The target is an RNA ligase/cyclic nucleotide phosphodiesterase family protein from Rosoideae.

Target sequence: MPISPEQEALEAQRDAQEVHRYAVWGIIPDNVLSRIKKVMEGLREEFGGPEVEPHITMVGSCLMTEDEAINTFRGACNAIKQFYCKVDNLETSQFYFQCVSLVIEISEDLRWETLRFAGCMGRPFPCMPHLSLLYGYLTEEEKKRAQEKVLAMDESITDLGFTLSRAALYRVNFADRTQKSWEKILECNLRVN

Starting minibinder sequence: KERYMPYEGGMIPISVMERLSKFLEKVEKEDPEAKGLSEAQLAELRRQFSEEELAAIQGLFKANGVDLSSLAEVTINSVNYLLF

Structure prediction before any mutation:
């Protein structure tokens, strides 16, 4: 028996009320995207790990219903000014989601806009913005080789700068290391002024 | 140079969170379905981290809306949800 339109509506309402983890990613602009992708591809070729769309994590995961996440995200994007990002350094860490990354310089604009974005999303404090180049667990020797490889592939990547003008809302599942289950829900433009 | 993560109750060194992540990665490798730490694993956690470090970790979780009833509830996933 096919389910009724009323039953379909009730199931959709229950699904919309479920709580999930949502994050906000700054979208990498086209003028630098290919450079970043090439470095990430070279690292994956040698060290493995999932293929992930390059991004700046603007707001780390928040526990919300999807309706709450969408409404809050749209409101935040209308309030948040686009801003300039400058790479500060190339770093490695013990964290799977930040194994090899570009650390973003903390400018006044970046600090205020990410703090405000986090506040709009209900997160107590912003995460430190970063651009992950490789996901995984590497030994200290492998991390050293990874850093050398990044610089060999793009000597000036630590001087990279770009403007974040768009953001994306993602439903995330950090237990899924492949990130294949992660879903972009929508994109929004940030304010020009 | 030592980097810190701010939270409502203070500051926590990033290195402390990295050490915690490494500890929990090993726990996950040994039992991928574990929902927390065994008594032996909790004892080892308390051996590797000072009381000040453990209090800061609990404080960071609480500031982010996660009120752990026990350190035995911490997992690699809970840390990743907190940081990322």
């Amino acid at each position: 028996m096919p389910i009724s339109p009323e039953q379909e509506a009730l199931e959709a309402q229950r699904d919309a009320q479920e709580v999930h983890r949502y994050a906000v990613w700054g979208i990498i602009p086209d003028n630098v995207l290919s450079r970043i992708k090439k470095v990430m591809e070279g690292l994956r070729e040698e060290f493995g790990g999932p293929e992930v769309e390059p991004h700046i994590t603007m707001v780390g995961s928040c526990l919300m219903t999807e309706d709450e996440a969408i409404n809050t995200f749209r409101g935040a994007c209308n309030a948040i000014k686009q801003f300039y990002c400058k790479v500060d350094n190339l770093e490695t860490s013990q964290f799977y989601f930040q194994c090899v990354s570009l650390v973003i310089e903390i400018s006044e604009d970046l600090r205020w806009e990410t703090l405000r974005f986090a506040g709009c999303m209900g997160r107590p404090f912003p995460c430190m913005p970063h651009l992950s180049l490789l996901y995984g667990y590497l030994t200290e020797e492998e991390k050293k080789r990874a850093q050398e490889k990044v610089l060999a592939m793009d000597e000036s990547i630590t001087d990279l700068g770009f403007t974040l003008s768009r953001a994306a809302l993602y439903r995330v599942n950090f237990a899924d290391r492949t990130q294949k289950s992660w879903e972009k829900i929508l994109e929004c433009n940030l304010r020009v002024n | 140079k030592e980097r810190y993560m701010p939270y409502e109750g203070g500051m926590i060194p990033i290195s402390v969170m990295e050490r915690l992540s490494k500890f929990l990665e090993k726990v996950e490798k040994e039992d991928p379905e574990a929902k927390g730490l065994s008594e032996a694993q909790l004892a080892e956690l308390r051996r590797q981290f000072s009381e000040e470090e453990l209090a800061a970790i609990q404080g960071l979780f609480k500031a982010n809306g996660v009120d752990l009833s026990s350190l035995a509830e911490v997992t690699i996933n809970s840390v990743n949800y907190l940081l990322f």

All structures and binding effects described here are computed, not measured.

## Mutant 1: F84I

What happens when the binder's C-terminal phenylalanine becomes isoleucine?

Result: Predicted affinity is lower, so F84 stays. The phenylalanine lies against target F95, F97, Q98, H130 and F174, with a backbone hydrogen bond to target S61. Isoleucine keeps target F97 and F174, but shifts toward G60 and W182 and bonds through its backbone to T57 and H130. Contacts elsewhere also rearrange. A ring probably suits these aromatic surroundings better than a smaller, branched side chain.

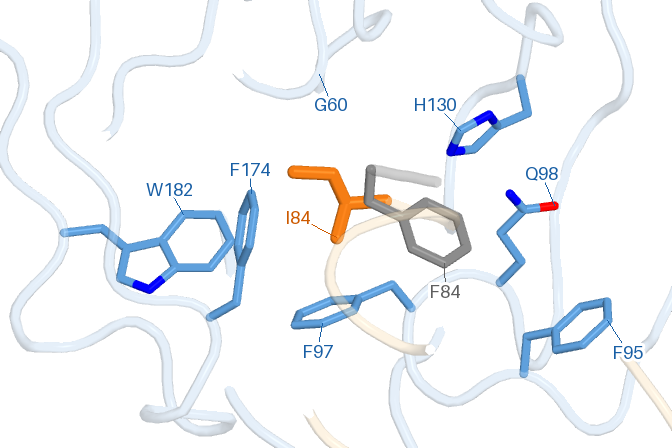
F84I, with the old side chain in gray, the new one in orange, and target residues including F95, F97 and F174 in blue. The close-ups each come from a single predicted structure, whose polar contacts are dashed; the text counts only contacts that most of the models share.

## Mutant 2: N77Y

How does tyrosine fare in place of N77, in the binder's fourth helix?

Result: N77Y brings a large predicted loss and is dropped. Asparagine touches target A175 and hydrogen-bonds to target R177. The mutant cannot be placed reliably on the target, so its contacts are unknown, but the ring may be too bulky here.

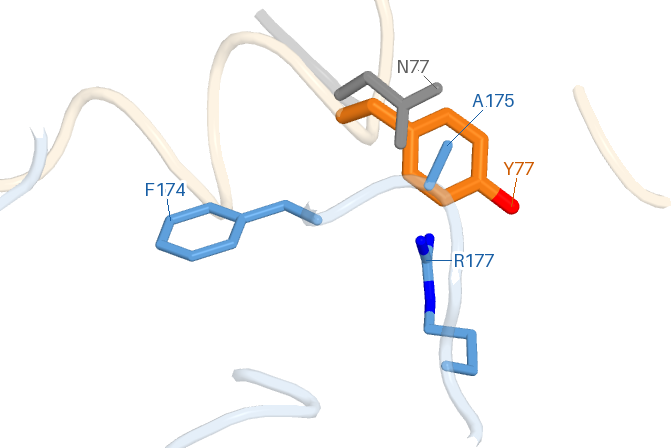
N77Y laid onto the parent's pose, with target F174, A175 and R177.

## Mutant 3: E25I

Does replacing glutamate with isoleucine at position 25, in the binder's first helix, matter?

Result: Predicted affinity is about the same, and the parent sequence keeps E25. Both side chains rest against target Y137, suggesting that this contact does not need a charge.

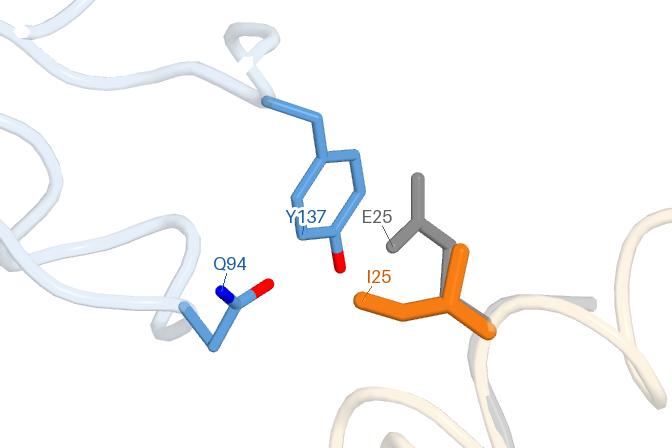
E25I beside target Q94 and Y137.

## Mutant 4: E28Y and N77W

What follows from adding two aromatics to the binder, E28Y in helix 1 and N77W in helix 4?

Result: The pair is computed to be strongly unfavorable, and neither mutation is kept. In the parent, E28 forms a salt bridge with target R177 and N77 hydrogen-bonds to the same arginine. No dependable binding arrangement emerges for the mutant. Bulk at 77 is a plausible cause, given N77Y, but the two effects are not separated.

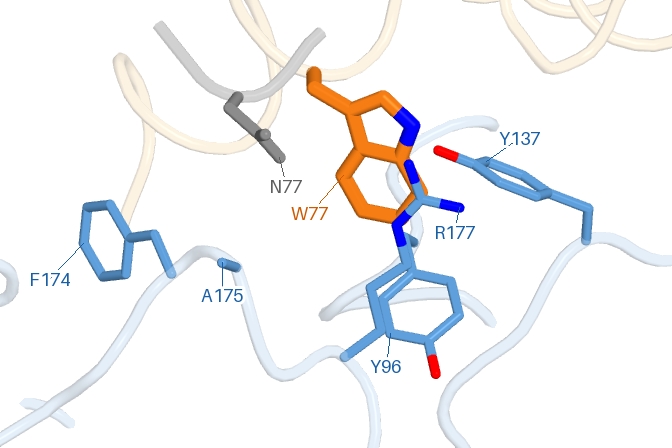
N77W among target Y96, Y137, F174, A175 and R177.

## Mutant 5: Y81E

What is the effect of exchanging tyrosine for glutamate at position 81, in binder helix 4?

Result: There is a large predicted gain, and Y81E enters the parent sequence. Like tyrosine, glutamate contacts target R21 and F174 and bonds through its backbone to target S61. It gives up hydrogen bonds to target N173 and the F174 backbone, but forms a salt bridge with R21. Pairing with that positive charge apparently outweighs the lost bonds.

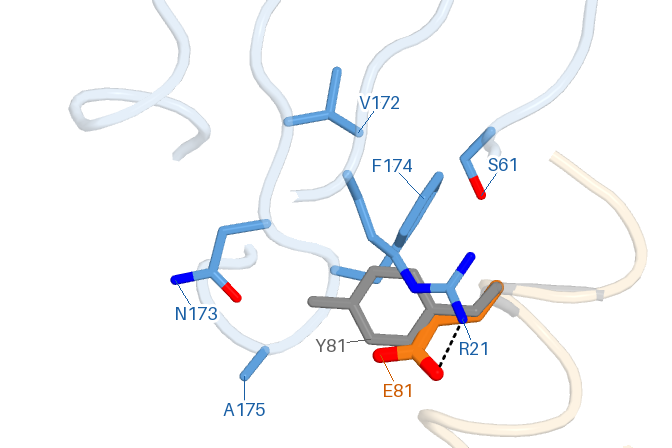
Y81E with target R21, S61, N173 and F174.

## Mutant 6: N64D

How does the design respond to a negative charge at position 64, in binder helix 3?

Result: The mutation is computed to be roughly neutral and is not retained. Asparagine only grazes target R123, P124 and F125. Aspartate settles against F125 and forms a salt bridge with target R21, while binder E81 and L82 also gain contacts. These additions do not explain the flat outcome, though R21 already has an acidic partner in E81.

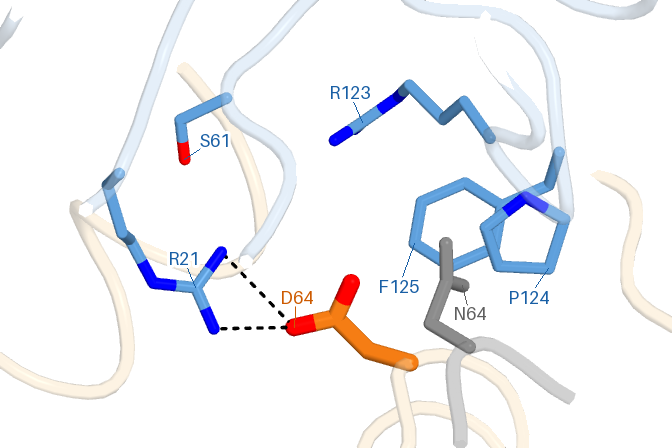
N64D near target R21, R123, P124 and F125.

## Mutant 7: P6F and N80Y

What do P6F, in the binder's first strand, and N80Y, in helix 4, do together?

Result: They lower predicted affinity, and both are discarded. Proline brushes target F125, whereas phenylalanine finds no lasting contact. Y80 retains the asparagine's neighbors, target F97 and F174, reaches F95, Y96 and R177, and hydrogen-bonds to Y137 and the Y96 backbone. Binder E18 loses touch with target S93. The wider contacts at 80 do not account for the loss, and neither mutation can be blamed alone.

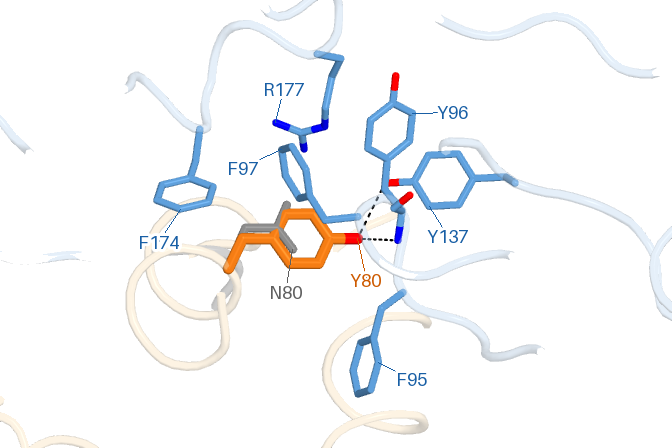
N80Y among target F95, Y96, F97, Y137, F174 and R177.

## Mutant 8: N77H

How does histidine, a smaller ring, compare with asparagine at binder position 77?

Result: N77H is computed to be unfavorable, so asparagine remains. Histidine still touches target A175 but lacks the hydrogen bond to target R177. Even this modest ring may fit less well than a short polar group.

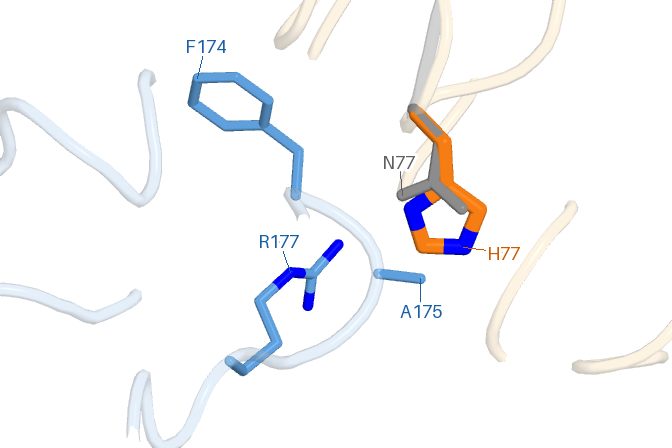
N77H beside target F174, A175 and R177.

## Mutant 9: E25Q and A63S

What happens when E25Q in binder helix 1 is combined with A63S in helix 3?

Result: Predicted affinity is higher, and both mutations join the parent sequence. Glutamine preserves the contact with target Y137 and adds a hydrogen bond to the target Q94 backbone, to which binder S21 now also bonds. Serine sits against target F125, which alanine only skimmed. Either mutation, or both, could supply the gain.

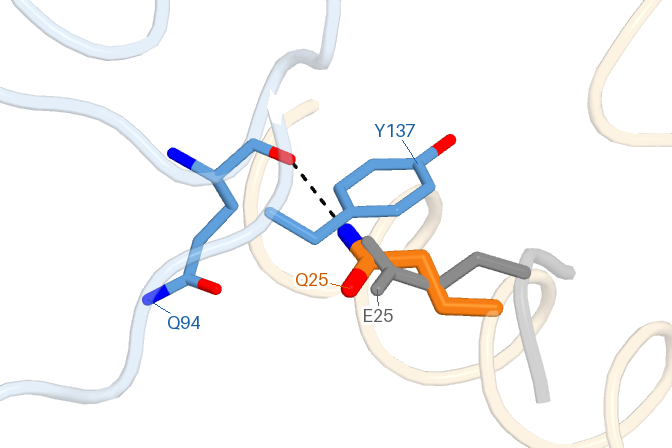
E25Q with target Q94 and Y137.

## Mutant 10: M17H

What does histidine do in place of M17, in binder helix 1?

Result: Predicted affinity is far lower, and M17 is kept. Methionine lies against target F95, while the mutant yields no trustworthy model of the complex. A flexible, nonpolar chain probably fits that phenyl ring better than a rigid, polar imidazole does.

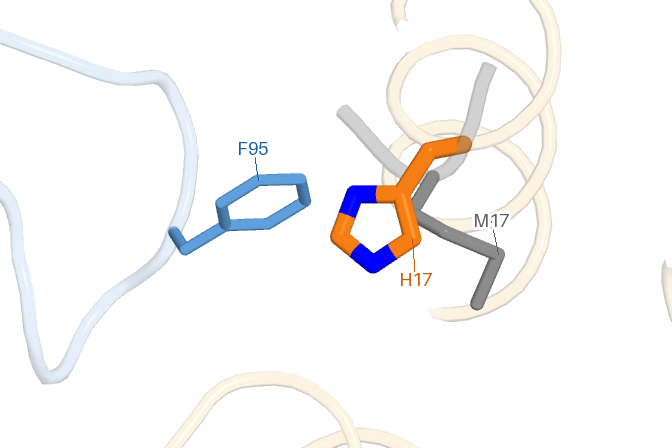
M17H next to target F95.

## Mutant 11: N77D

How does aspartate, similar in size to asparagine but charged, fare at binder position 77?

Result: Predicted affinity hardly changes, and the parent sequence stands. In this parent, N77 touches target A175 and hydrogen-bonds to its backbone. Aspartate instead forms a salt bridge with target R177, while binder E18 loses a hydrogen bond, and K22 a contact, with target Q94. These changes may cancel out.

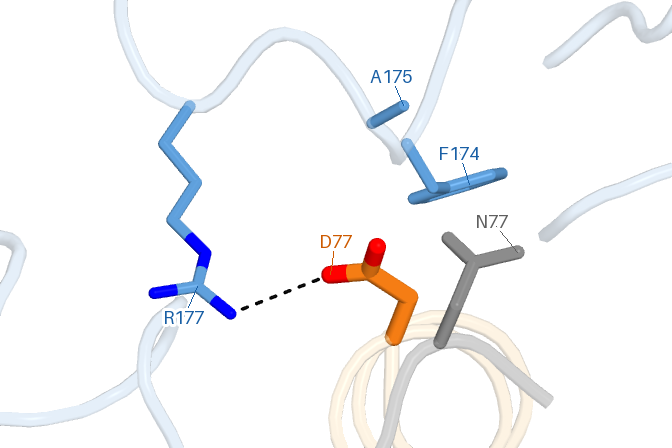
N77D with target F174, A175 and R177.

## Mutant 12: N80V

What is the effect of valine at position 80, in binder helix 4?

Result: The predicted loss is large, so N80 stays. Asparagine nestles against target F97 and F174, but the valine mutant's placement is too uncertain to read contacts from. Valine branches close to the backbone and has no polar group, and either feature could disturb this part of the helix.

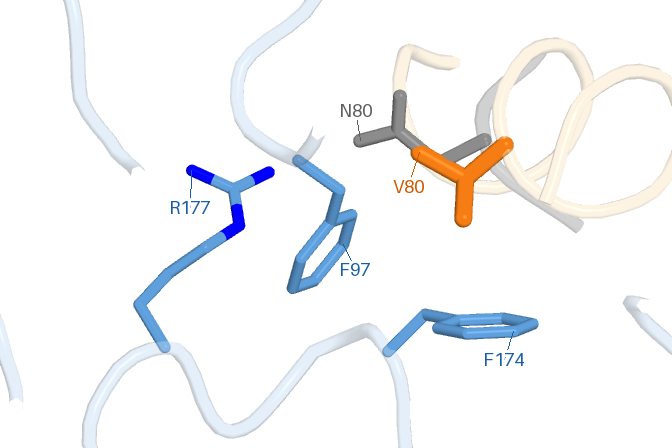
N80V near target F97, F174 and R177.

## Mutant 13: Q25Y

Does an aromatic ring at binder position 25 make a difference?

Result: Q25Y is computed to be about neutral and is not carried forward. Tyrosine maintains the contact with target Y137 but loses glutamine's hydrogen bond to the target Q94 backbone. Together with E25I, this suggests a tolerant position where that bond is dispensable.

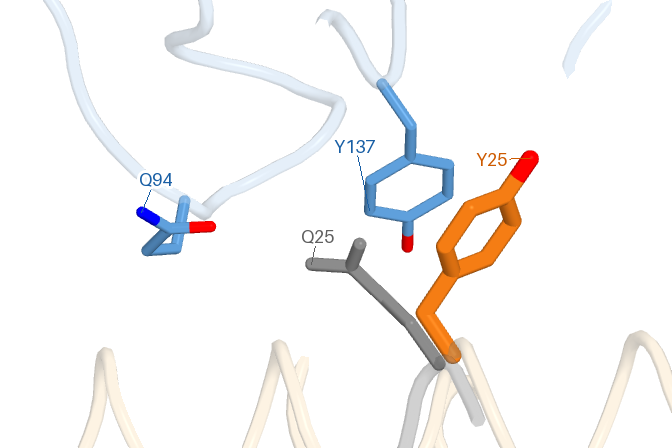
Q25Y beside target Q94 and Y137.

## Mutant 14: S63A and E81M

What follows when binder position 63 returns to alanine and E81 becomes methionine?

Result: The combination is computed to be strongly unfavorable, leaving the parent sequence unchanged. Alanine still meets target F125. Methionine keeps the contacts with target R21, F174 and S61 but cannot form the salt bridge to R21. The missing charge is the likelier cause, in line with Y81E, although this mutant does not isolate it.

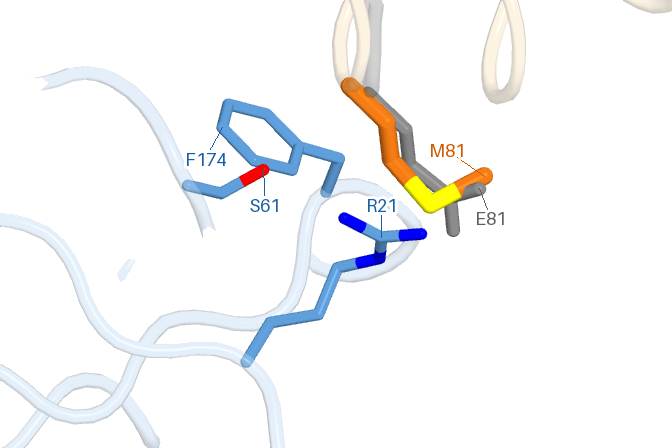
E81M with target R21, S61 and F174.

## Mutant 15: E28Y

How does E28Y, in binder helix 1, behave on its own?

Result: It gives a predicted loss and is set aside. Tyrosine leans against target R177, where glutamate made a salt bridge. Contact with a neutral ring seems a poor substitute for that charge pair.

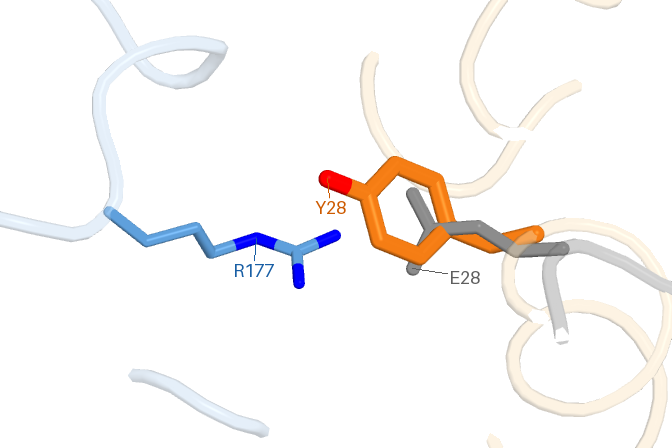
E28Y next to target R177.

## Mutant 16: L83F

What happens when L83, in the binder's C-terminal loop, becomes phenylalanine?

Result: L83F is computed to be favorable and is kept. Both residues contact target F95, but F83 adds a backbone hydrogen bond to target Q98. Binder V79 now meets F95 too, and binder F84 gains contact with target G60 and a backbone bond to target T57. The larger ring may help seat the whole tail.

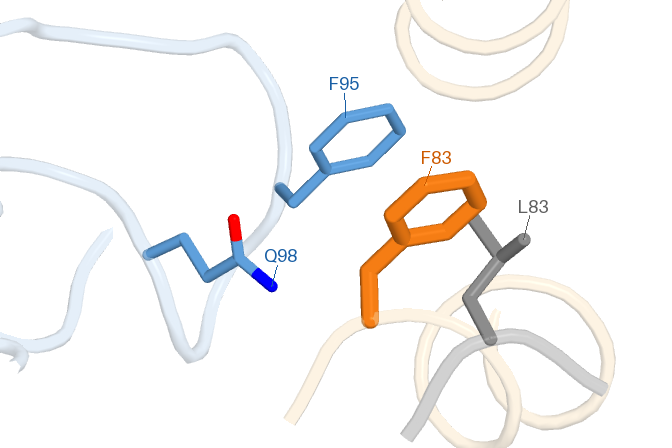
L83F with target F95 and Q98.

## The final design

The best design carries E25Q, A63S, Y81E and L83F. Its predicted affinity is far higher than that of the starting design, and its interface is modelled with confidence.

Final sequence: KERYMPYEGGMIPISVMERLSKFLQKVEKEDPEAKGLSEAQLAELRRQFSEEELAAIQGLFKSNGVDLSSLAEVTINSVNELFF

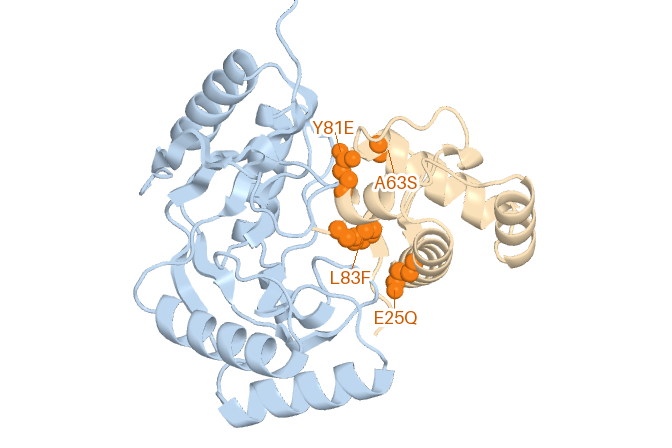
The final complex, with the target in pale blue, the binder in pale orange, and side chains that differ from the start as orange spheres.

## What this target wants from a binder

The predictions favor acidic side chains facing two target arginines: binder E81 at R21, the source of the largest predicted gain, and binder E28 at R177. A second acid at either arginine brings no clear benefit.

They also favor nonpolar side chains around target F95, notably binder M17 and F83, alongside I14 and V79. Binder position 84 prefers phenylalanine to isoleucine, with its ring ending up among target F97, F174 and W182.

Short polar residues suit binder positions 77 (asparagine or aspartate) and 80 (asparagine). Binder position 25, beside target Y137, accepts varied chemistry, and Q25 with S63 is favored as a pair.

The predictions argue against rings at binder position 77, valine at 80, histidine at 17, and removing the negative charge at 28 or 81.